Biochemist: The target is a Bet v I/major latex protein domain-containing protein from commelinid plants. Which site does our 79-residue helical minibinder face?

Structural biologist: A strand, nearby helices and several loops. Every structure and outcome here is computed, and nothing is measured.

Biochemist: Target sequence: MHIALRPTELIGSMEAGSLCHEFETDLPAADVWEVYGGLLLGQLVPQLLPHVLPKVEHLEGDGGVGTALLVYFPPGAPGPGTHKEVFTKIDNENYIKEATVVEGGFLDLGFKKFMFRLEIIAKEEKASLIRSSIEYEVDDEHKSNASLVSTGALAAIAEAITKYIKEEKSSNKQAAD

Starting binder: MDPIERFIAILEALADIVEDMLEDDDLSRSARQQLESLLERIESQIEEARENGDEISEEEAERFVEHFAYDIEIARLSQ

The predicted pose of the binder on its target:
Amino acid sequence: MHIALRPTELIGSMEAGSLCHEFETDLPAADVWEVYGGLLLGQLVPQLLPHVLPKVEHLEGDGGVGTALLVYFPPGAPGPGTHKEVFTKIDNENYIKEATVVEGGFLDLGFKKFMFRLEIIAKEEKASLIRSSIEYEVDDEHKSNASLVSTGALAAIAEAITKYIKEEKSSNKQAAD
Amino acid sequence: MDPIERFIAILEALADIVEDMLEDDDLSRSARQQLESLLERIESQIEEARENGDEISEEEAERFVEHFAYDIEIARLSQ
């Protein structure tokens, strides 16, 4: 189990921290990356988990670096309402994607950095690990808001996407045969 | 009841809920990790409230309670 360590407090300015969740799959890393690595993840999550992320708007980009999304959080749920994120790293060789919040969301709660990292790690030919991380920096004045940072939605997404890929592979195999 | 005492009491009730959920031997590894992380974050906020409670507004307190309750519901979805 990989639980991120509690952040070390920085002297007099801000607190940096990270959280990590790992989800084991019985799927090839390439199959998982096909969903995670571009625009498909943001398109599927509102369909599969509307109570977690009801809407994702594609603002610009083709799924590569510079792609911008406007992410909506559930009505009535506590928190920031929406945030805009930009894909700041897409590494198709190592299956690493970074998306950085640039407007709204936790930035409205005193955070100066809030970045998601999604890594798909091959374990065996038919097994992989989804590593979902949040890296953040928050002003000392708002450091108590660090307790609001959670990987729960990322964990739910990993589970739902794994199920989706299995369902698609079953359906595609049946149709091809 | 003092607003800070009420806030701490609510957080303690949420922590109790998470502790009860952690007693389920059938939790997935993912759900257990999320609940353990959530418990640590709730307990950290209780400590913060006890130390610096006069600096927490009613709106901020409601935000913490609502966020932790939402995280509990997300953990219930992860099975």

True or false: S to Q at position 30 with Y to W at position 70 costs binding.

Structural biologist: True, predicted binding drops. In binder helix 2, Q30 loses serine's hydrogen bond to target H21. In helix 3, W70 still packs against the target's P74 loop but loses the hydrogen bond to its V52 backbone. Either mutation could be responsible.

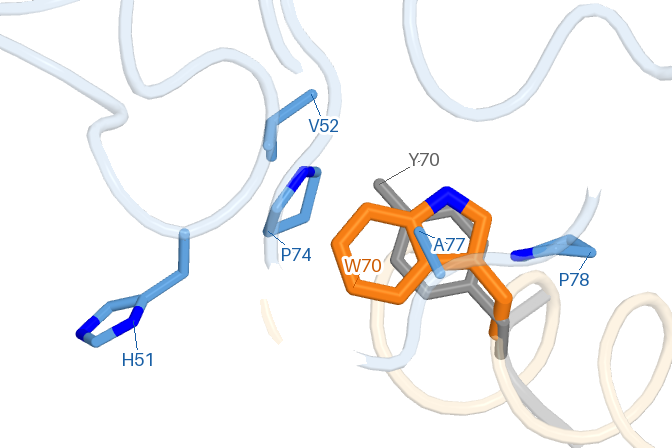
Y to W at position 70 near target V52 and P74, with old side chains gray, new ones orange and target residues blue. Only one of the repeated predictions is pictured each time, with dashes for its possible hydrogen bonds; the text follows the consensus of the predictions, so the two can differ.

Biochemist: Does E to M at position 66 with D to K at position 71 weaken or strengthen the grip?

Structural biologist: It greatly weakens the predicted grip, leaving no reliable pose. In helix 3, E66 has no steady contact and D71 only grazes target S150, so contacts explain little.

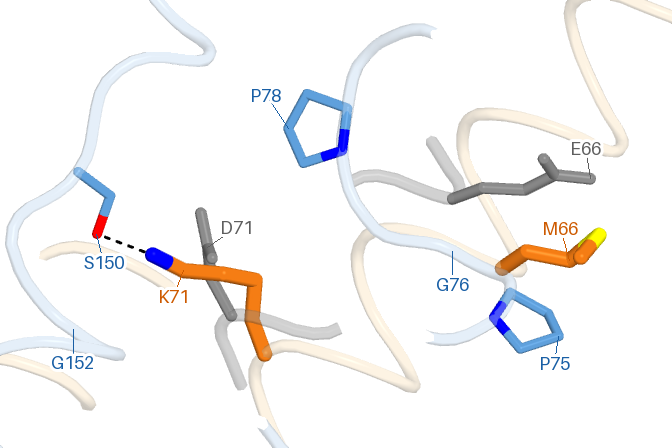
E to M at position 66 and D to K at position 71, near target G76 and S150.

Biochemist: How does R to I at position 41 affect the bound state?

Structural biologist: It is predicted to be severely destabilised, without a dependable pose. From helix 2, R41 hydrogen-bonds to target S150 and the backbone of S147 and V149. Isoleucine has neither the reach nor the donors for that.

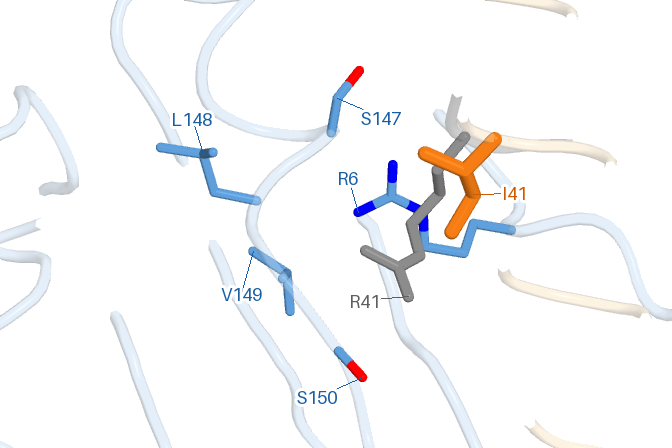
R to I at position 41, beside target S147, V149 and S150.

Biochemist: Would S to T at position 44, E to K at position 48 and Q to E at position 79 disrupt binding?

Structural biologist: No, modelled binding looks undisturbed. Positions 44, in helix 2, and 79, at the tail, make no steady contact, and K48 merely brushes target K143 and S144. The starting design remains the running best.

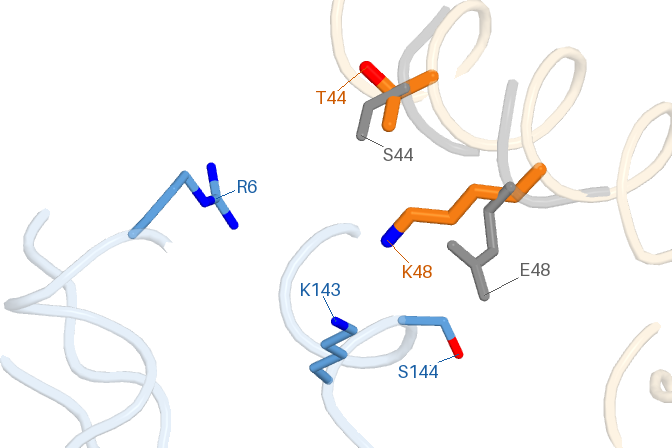
E to K at position 48 and S to T at position 44, near target K143 and S144.

Biochemist: True or false: R to H at position 29 with Q to F at position 34 costs binding.

Structural biologist: False, predicted binding holds, though the candidate isn't kept. Helix 2 loses its salt bridge from R29 to target E24, and its hydrogen bonds from Q34 to T151 and G152, where F34 still packs. New hydrogen bonds elsewhere, including binder D71 to target S150, may compensate.

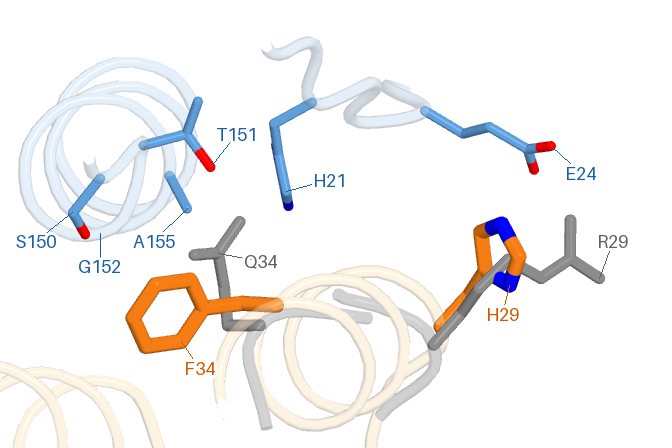
Q to F at position 34 and R to H at position 29, near target E24, T151 and G152.

Biochemist: Does I to Y at position 74 loosen or tighten the grip?

Structural biologist: It loosens it sharply in the prediction, and no pose is trustworthy. I74, in helix 3, nestles against target V52 and G152, where tyrosine is probably too large.

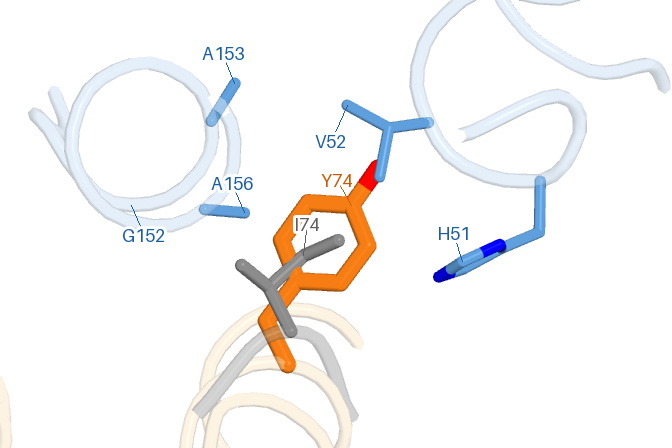
I to Y at position 74, near target V52 and G152.

Biochemist: What do S to Q at position 30, R to L at position 41 and R to Q at position 63 do to the complex?

Structural biologist: They strongly destabilise the modelled complex, leaving its pose uncertain. Losing R41's hydrogen bonds might suffice, but S30's bond to target H21 and R63's packing from helix 3 against L109 and L148 are also at stake.

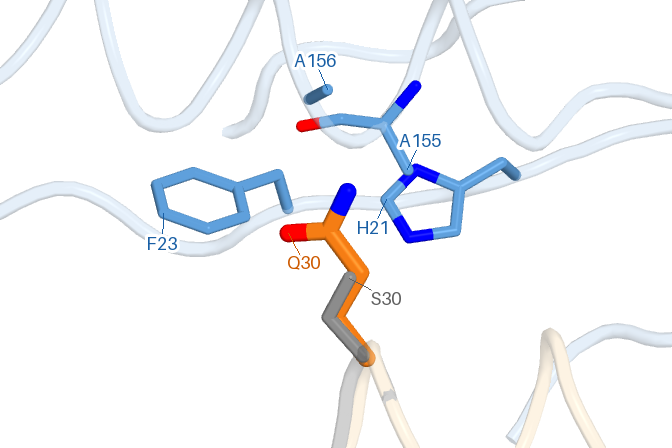
S to Q at position 30, overlaid on the earlier pose near target H21 and F23.

Biochemist: Would Q to E at position 34 with Q to K at position 79 disrupt binding?

Structural biologist: No, predicted binding improves, making this the running best. E34 keeps glutamine's hydrogen bonds to target T151 and the G152 backbone, and its carboxylate may accept them more strongly. K79 just reaches target E159, a possible attraction. Neither mutation is isolated.

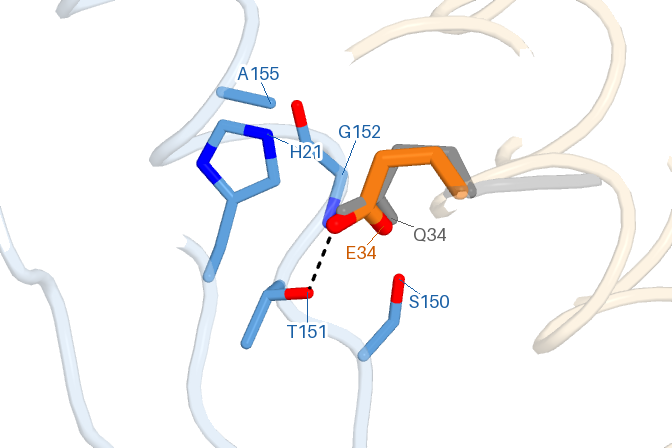
Q to E at position 34, near target H21, T151 and G152.

Biochemist: True or false: E to R at position 34 costs binding.

Structural biologist: True, the predicted loss is large, with no credible pose. Arginine cannot accept E34's hydrogen bonds, but F34 was tolerated without them, so length or positive charge is the likelier problem.

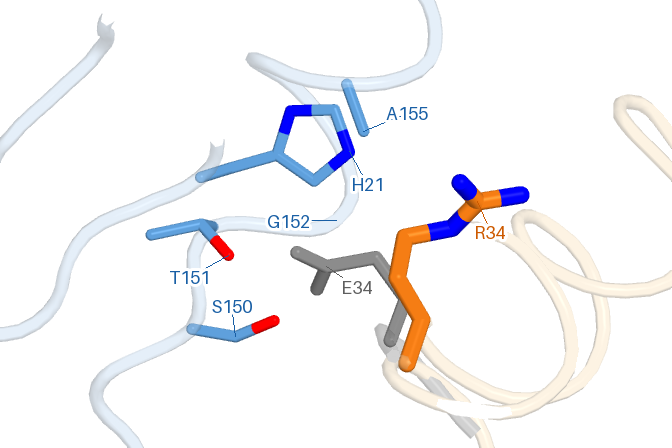
E to R at position 34, near target H21, T151 and G152.

Biochemist: Does E to M at position 66 with D to S at position 71 weaken or strengthen the grip?

Structural biologist: The computed grip is much weaker. M66 gains packing against target G76, but S71 no longer reaches S150, and binder E34 stops packing on G152. Both candidates replacing D71 also carry M66, so the cause is unresolved.

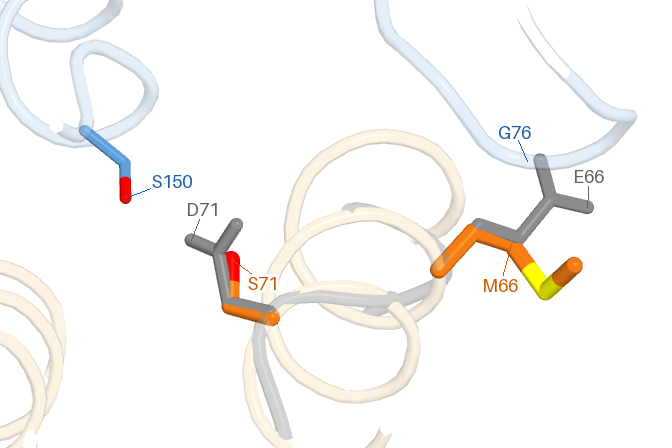
E to M at position 66 and D to S at position 71, near target G76 and S150.

Biochemist: How do F to L at position 64, E to D at position 66 and F to Y at position 68 affect the bound state?

Structural biologist: It is predicted to be far less stable. In helix 3, L64 retains target L148 but loses phenylalanine's packing on S144 and N145, while D66 skims G76. Y68 gains a hydrogen bond to S147, but binder Q33 and R41 lose bonds to the target backbone.

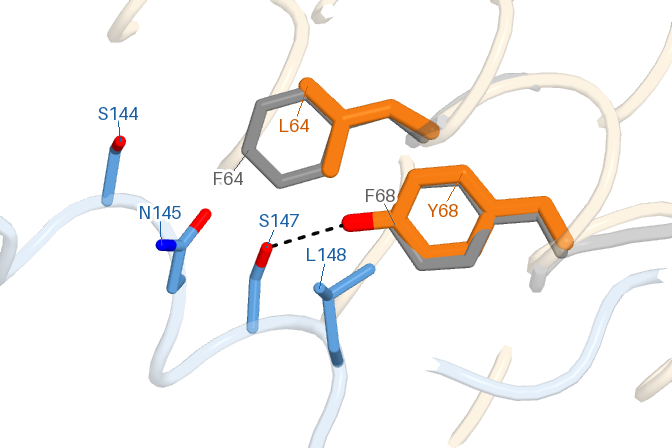
F to L at position 64 and F to Y at position 68, near target S144, S147 and L148.

Biochemist: Would Y to L at position 70 disrupt binding?

Structural biologist: No, it enhances predicted binding and becomes the running best. Leucine gives up the hydrogen bond to target V52, still packs on P74 and A77, and adds G76. This largely nonpolar loop seems to suit a compact aliphatic side chain.

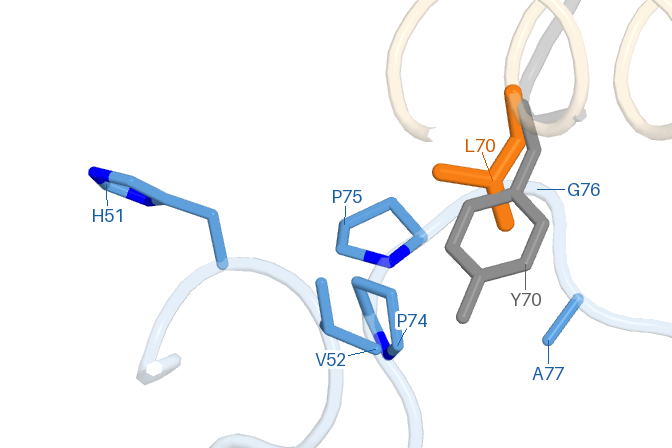
Y to L at position 70, near target P74, G76 and A77.

Biochemist: True or false: E to P at position 60, F to L at position 68 and L to T at position 70 cost binding.

Structural biologist: True, heavily so in the prediction, which finds no firm pose. E60 has no steady contact, but proline may disturb helix 3. The smaller L68 and T70 may pack less well against target S147 and the P74 loop.

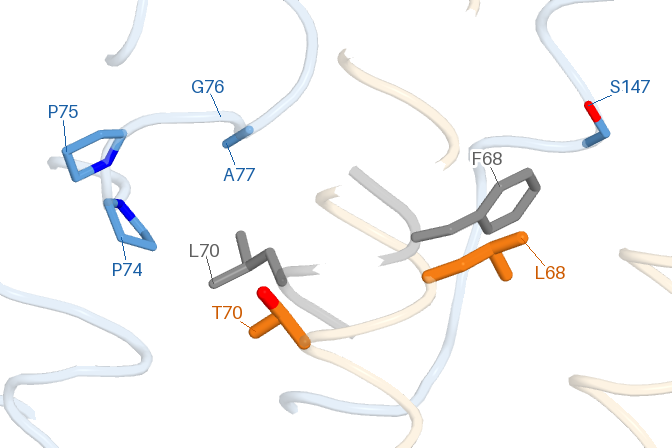
L to T at position 70 and F to L at position 68, near target P74 and S147.

Biochemist: Do R to K at position 29, Q to L at position 33 and E to L at position 48 loosen or tighten the grip?

Structural biologist: The modelled grip loosens greatly. L48 still packs on target S144, but K29 loses the E24 salt bridge and L33 cannot hydrogen-bond to the C20 backbone. That bridge was lost earlier without net harm, so Q33, in helix 2, may matter more.

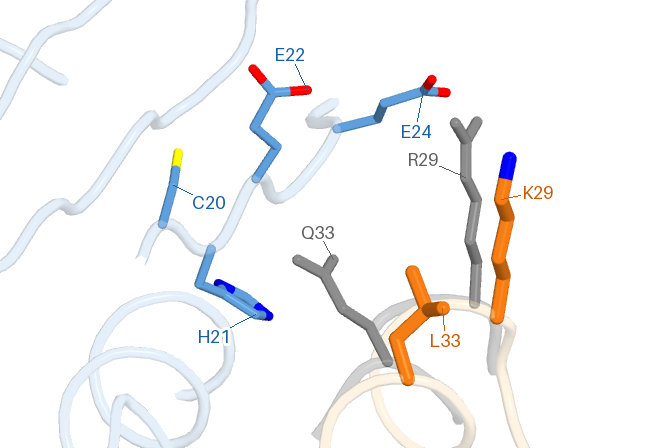
Q to L at position 33 and R to K at position 29, near target C20 and E24.

Biochemist: What do S to L at position 30, Q to R at position 33 and F to Q at position 68 do to the complex?

Structural biologist: They are predicted to destabilise it badly, with no convincing pose. Larger residues may crowd the target strand where S30 and Q33 bond to H21 and C20. The ring against target S147 also goes.

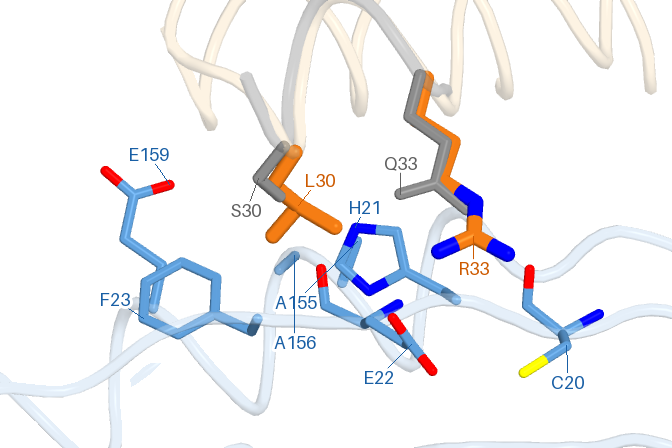
S to L at position 30 and Q to R at position 33, overlaid on the earlier pose near target C20 and H21.

Biochemist: Would A to G at position 13 with Q to V at position 45 disrupt binding?

Structural biologist: No, computed binding improves, giving a new running best. Position 13, in helix 1, has no steady contact, and V45, in helix 2, loses glutamine's hydrogen bond to target S147. Binder R63 gains packing on L148 while F68 leaves S147. The contacts don't readily explain the gain.

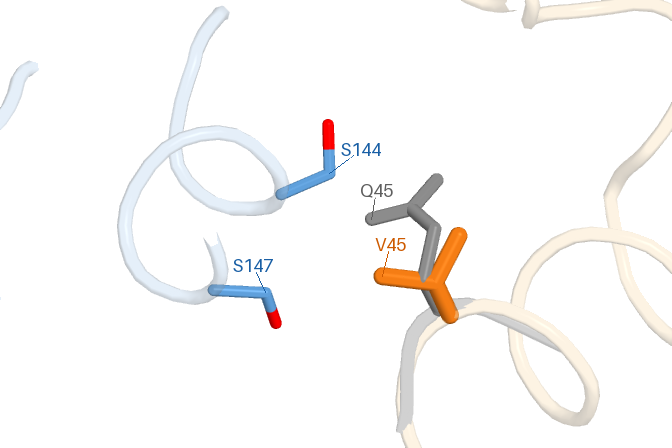
Q to V at position 45, near target S144 and S147.

Biochemist: True or false: I to V at position 74 with S to I at position 78 costs binding.

Structural biologist: False, predicted binding is about level, and the running best stands. V74 packs on target G152 instead of V52. At the tail, I78 trades serine's hydrogen bond to target E159 for packing on A155 and A156, while binder K79's backbone picks up E159.

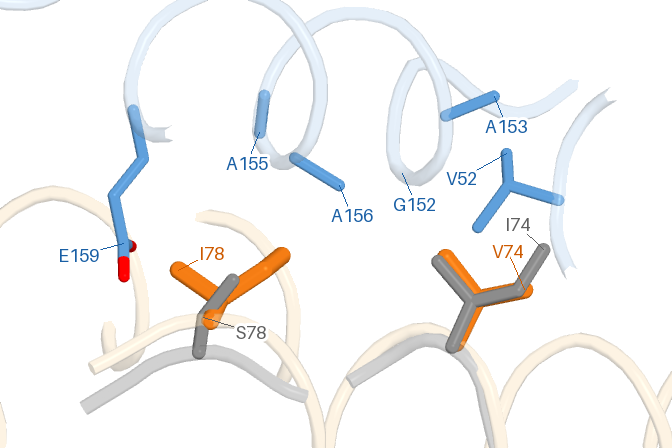
I to V at position 74 and S to I at position 78, near target V52, A156 and E159.

Biochemist: Do D to E at position 26, S to D at position 44 and H to A at position 67 weaken or strengthen the grip?

Structural biologist: They strengthen the predicted grip and are kept. Loop residue 26 makes no steady contact, and 44 still grazes target S147. In helix 3, A67 loses histidine's packing and hydrogen bond with L148 but keeps P78, which binder R63 now also touches. Less bulk may help, though no mutation is isolated.

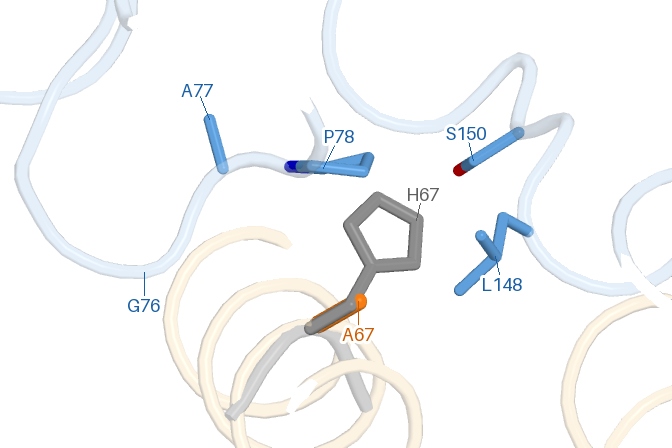
H to A at position 67, near target P78 and L148.

Biochemist: Which design is best overall?

Structural biologist: That last candidate, predicted to bind far better than the start, with a confidently modelled interface.

Final binder: MDPIERFIAILEGLADIVEDMLEDDELSRSARQELESLLERIEDVIEEARENGDEISEEEAERFVEAFALDIEIARLSK

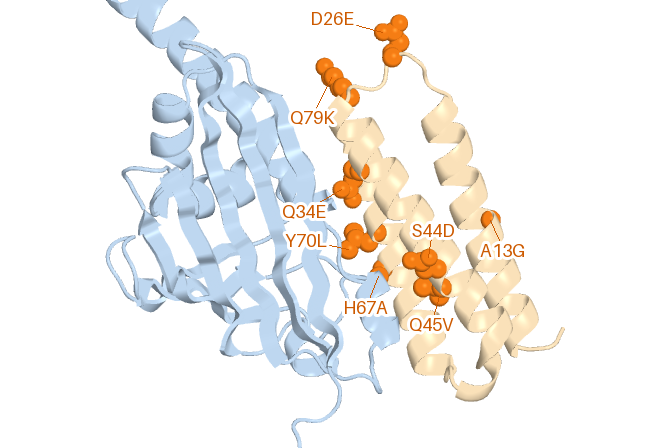
The final complex, with target pale blue, binder pale orange and mutated side chains as orange spheres.

Biochemist: So what does this target want?

Structural biologist: The predictions favour polar anchors on binder helix 2: R41 bonding to target S147, V149 and S150, E34 to T151 and G152, and, less certainly, S30 and Q33 to the strand. On helix 3, they favour L70 against the P74 loop and a modest aliphatic residue at 74 near V52. The best design also packs R63 and F64 on L148, places a small A67 against P78 and bonds D71 to S150, though none is tested alone. The predictions argue against aliphatic replacements for R41, arginine at 34 and tyrosine at 74.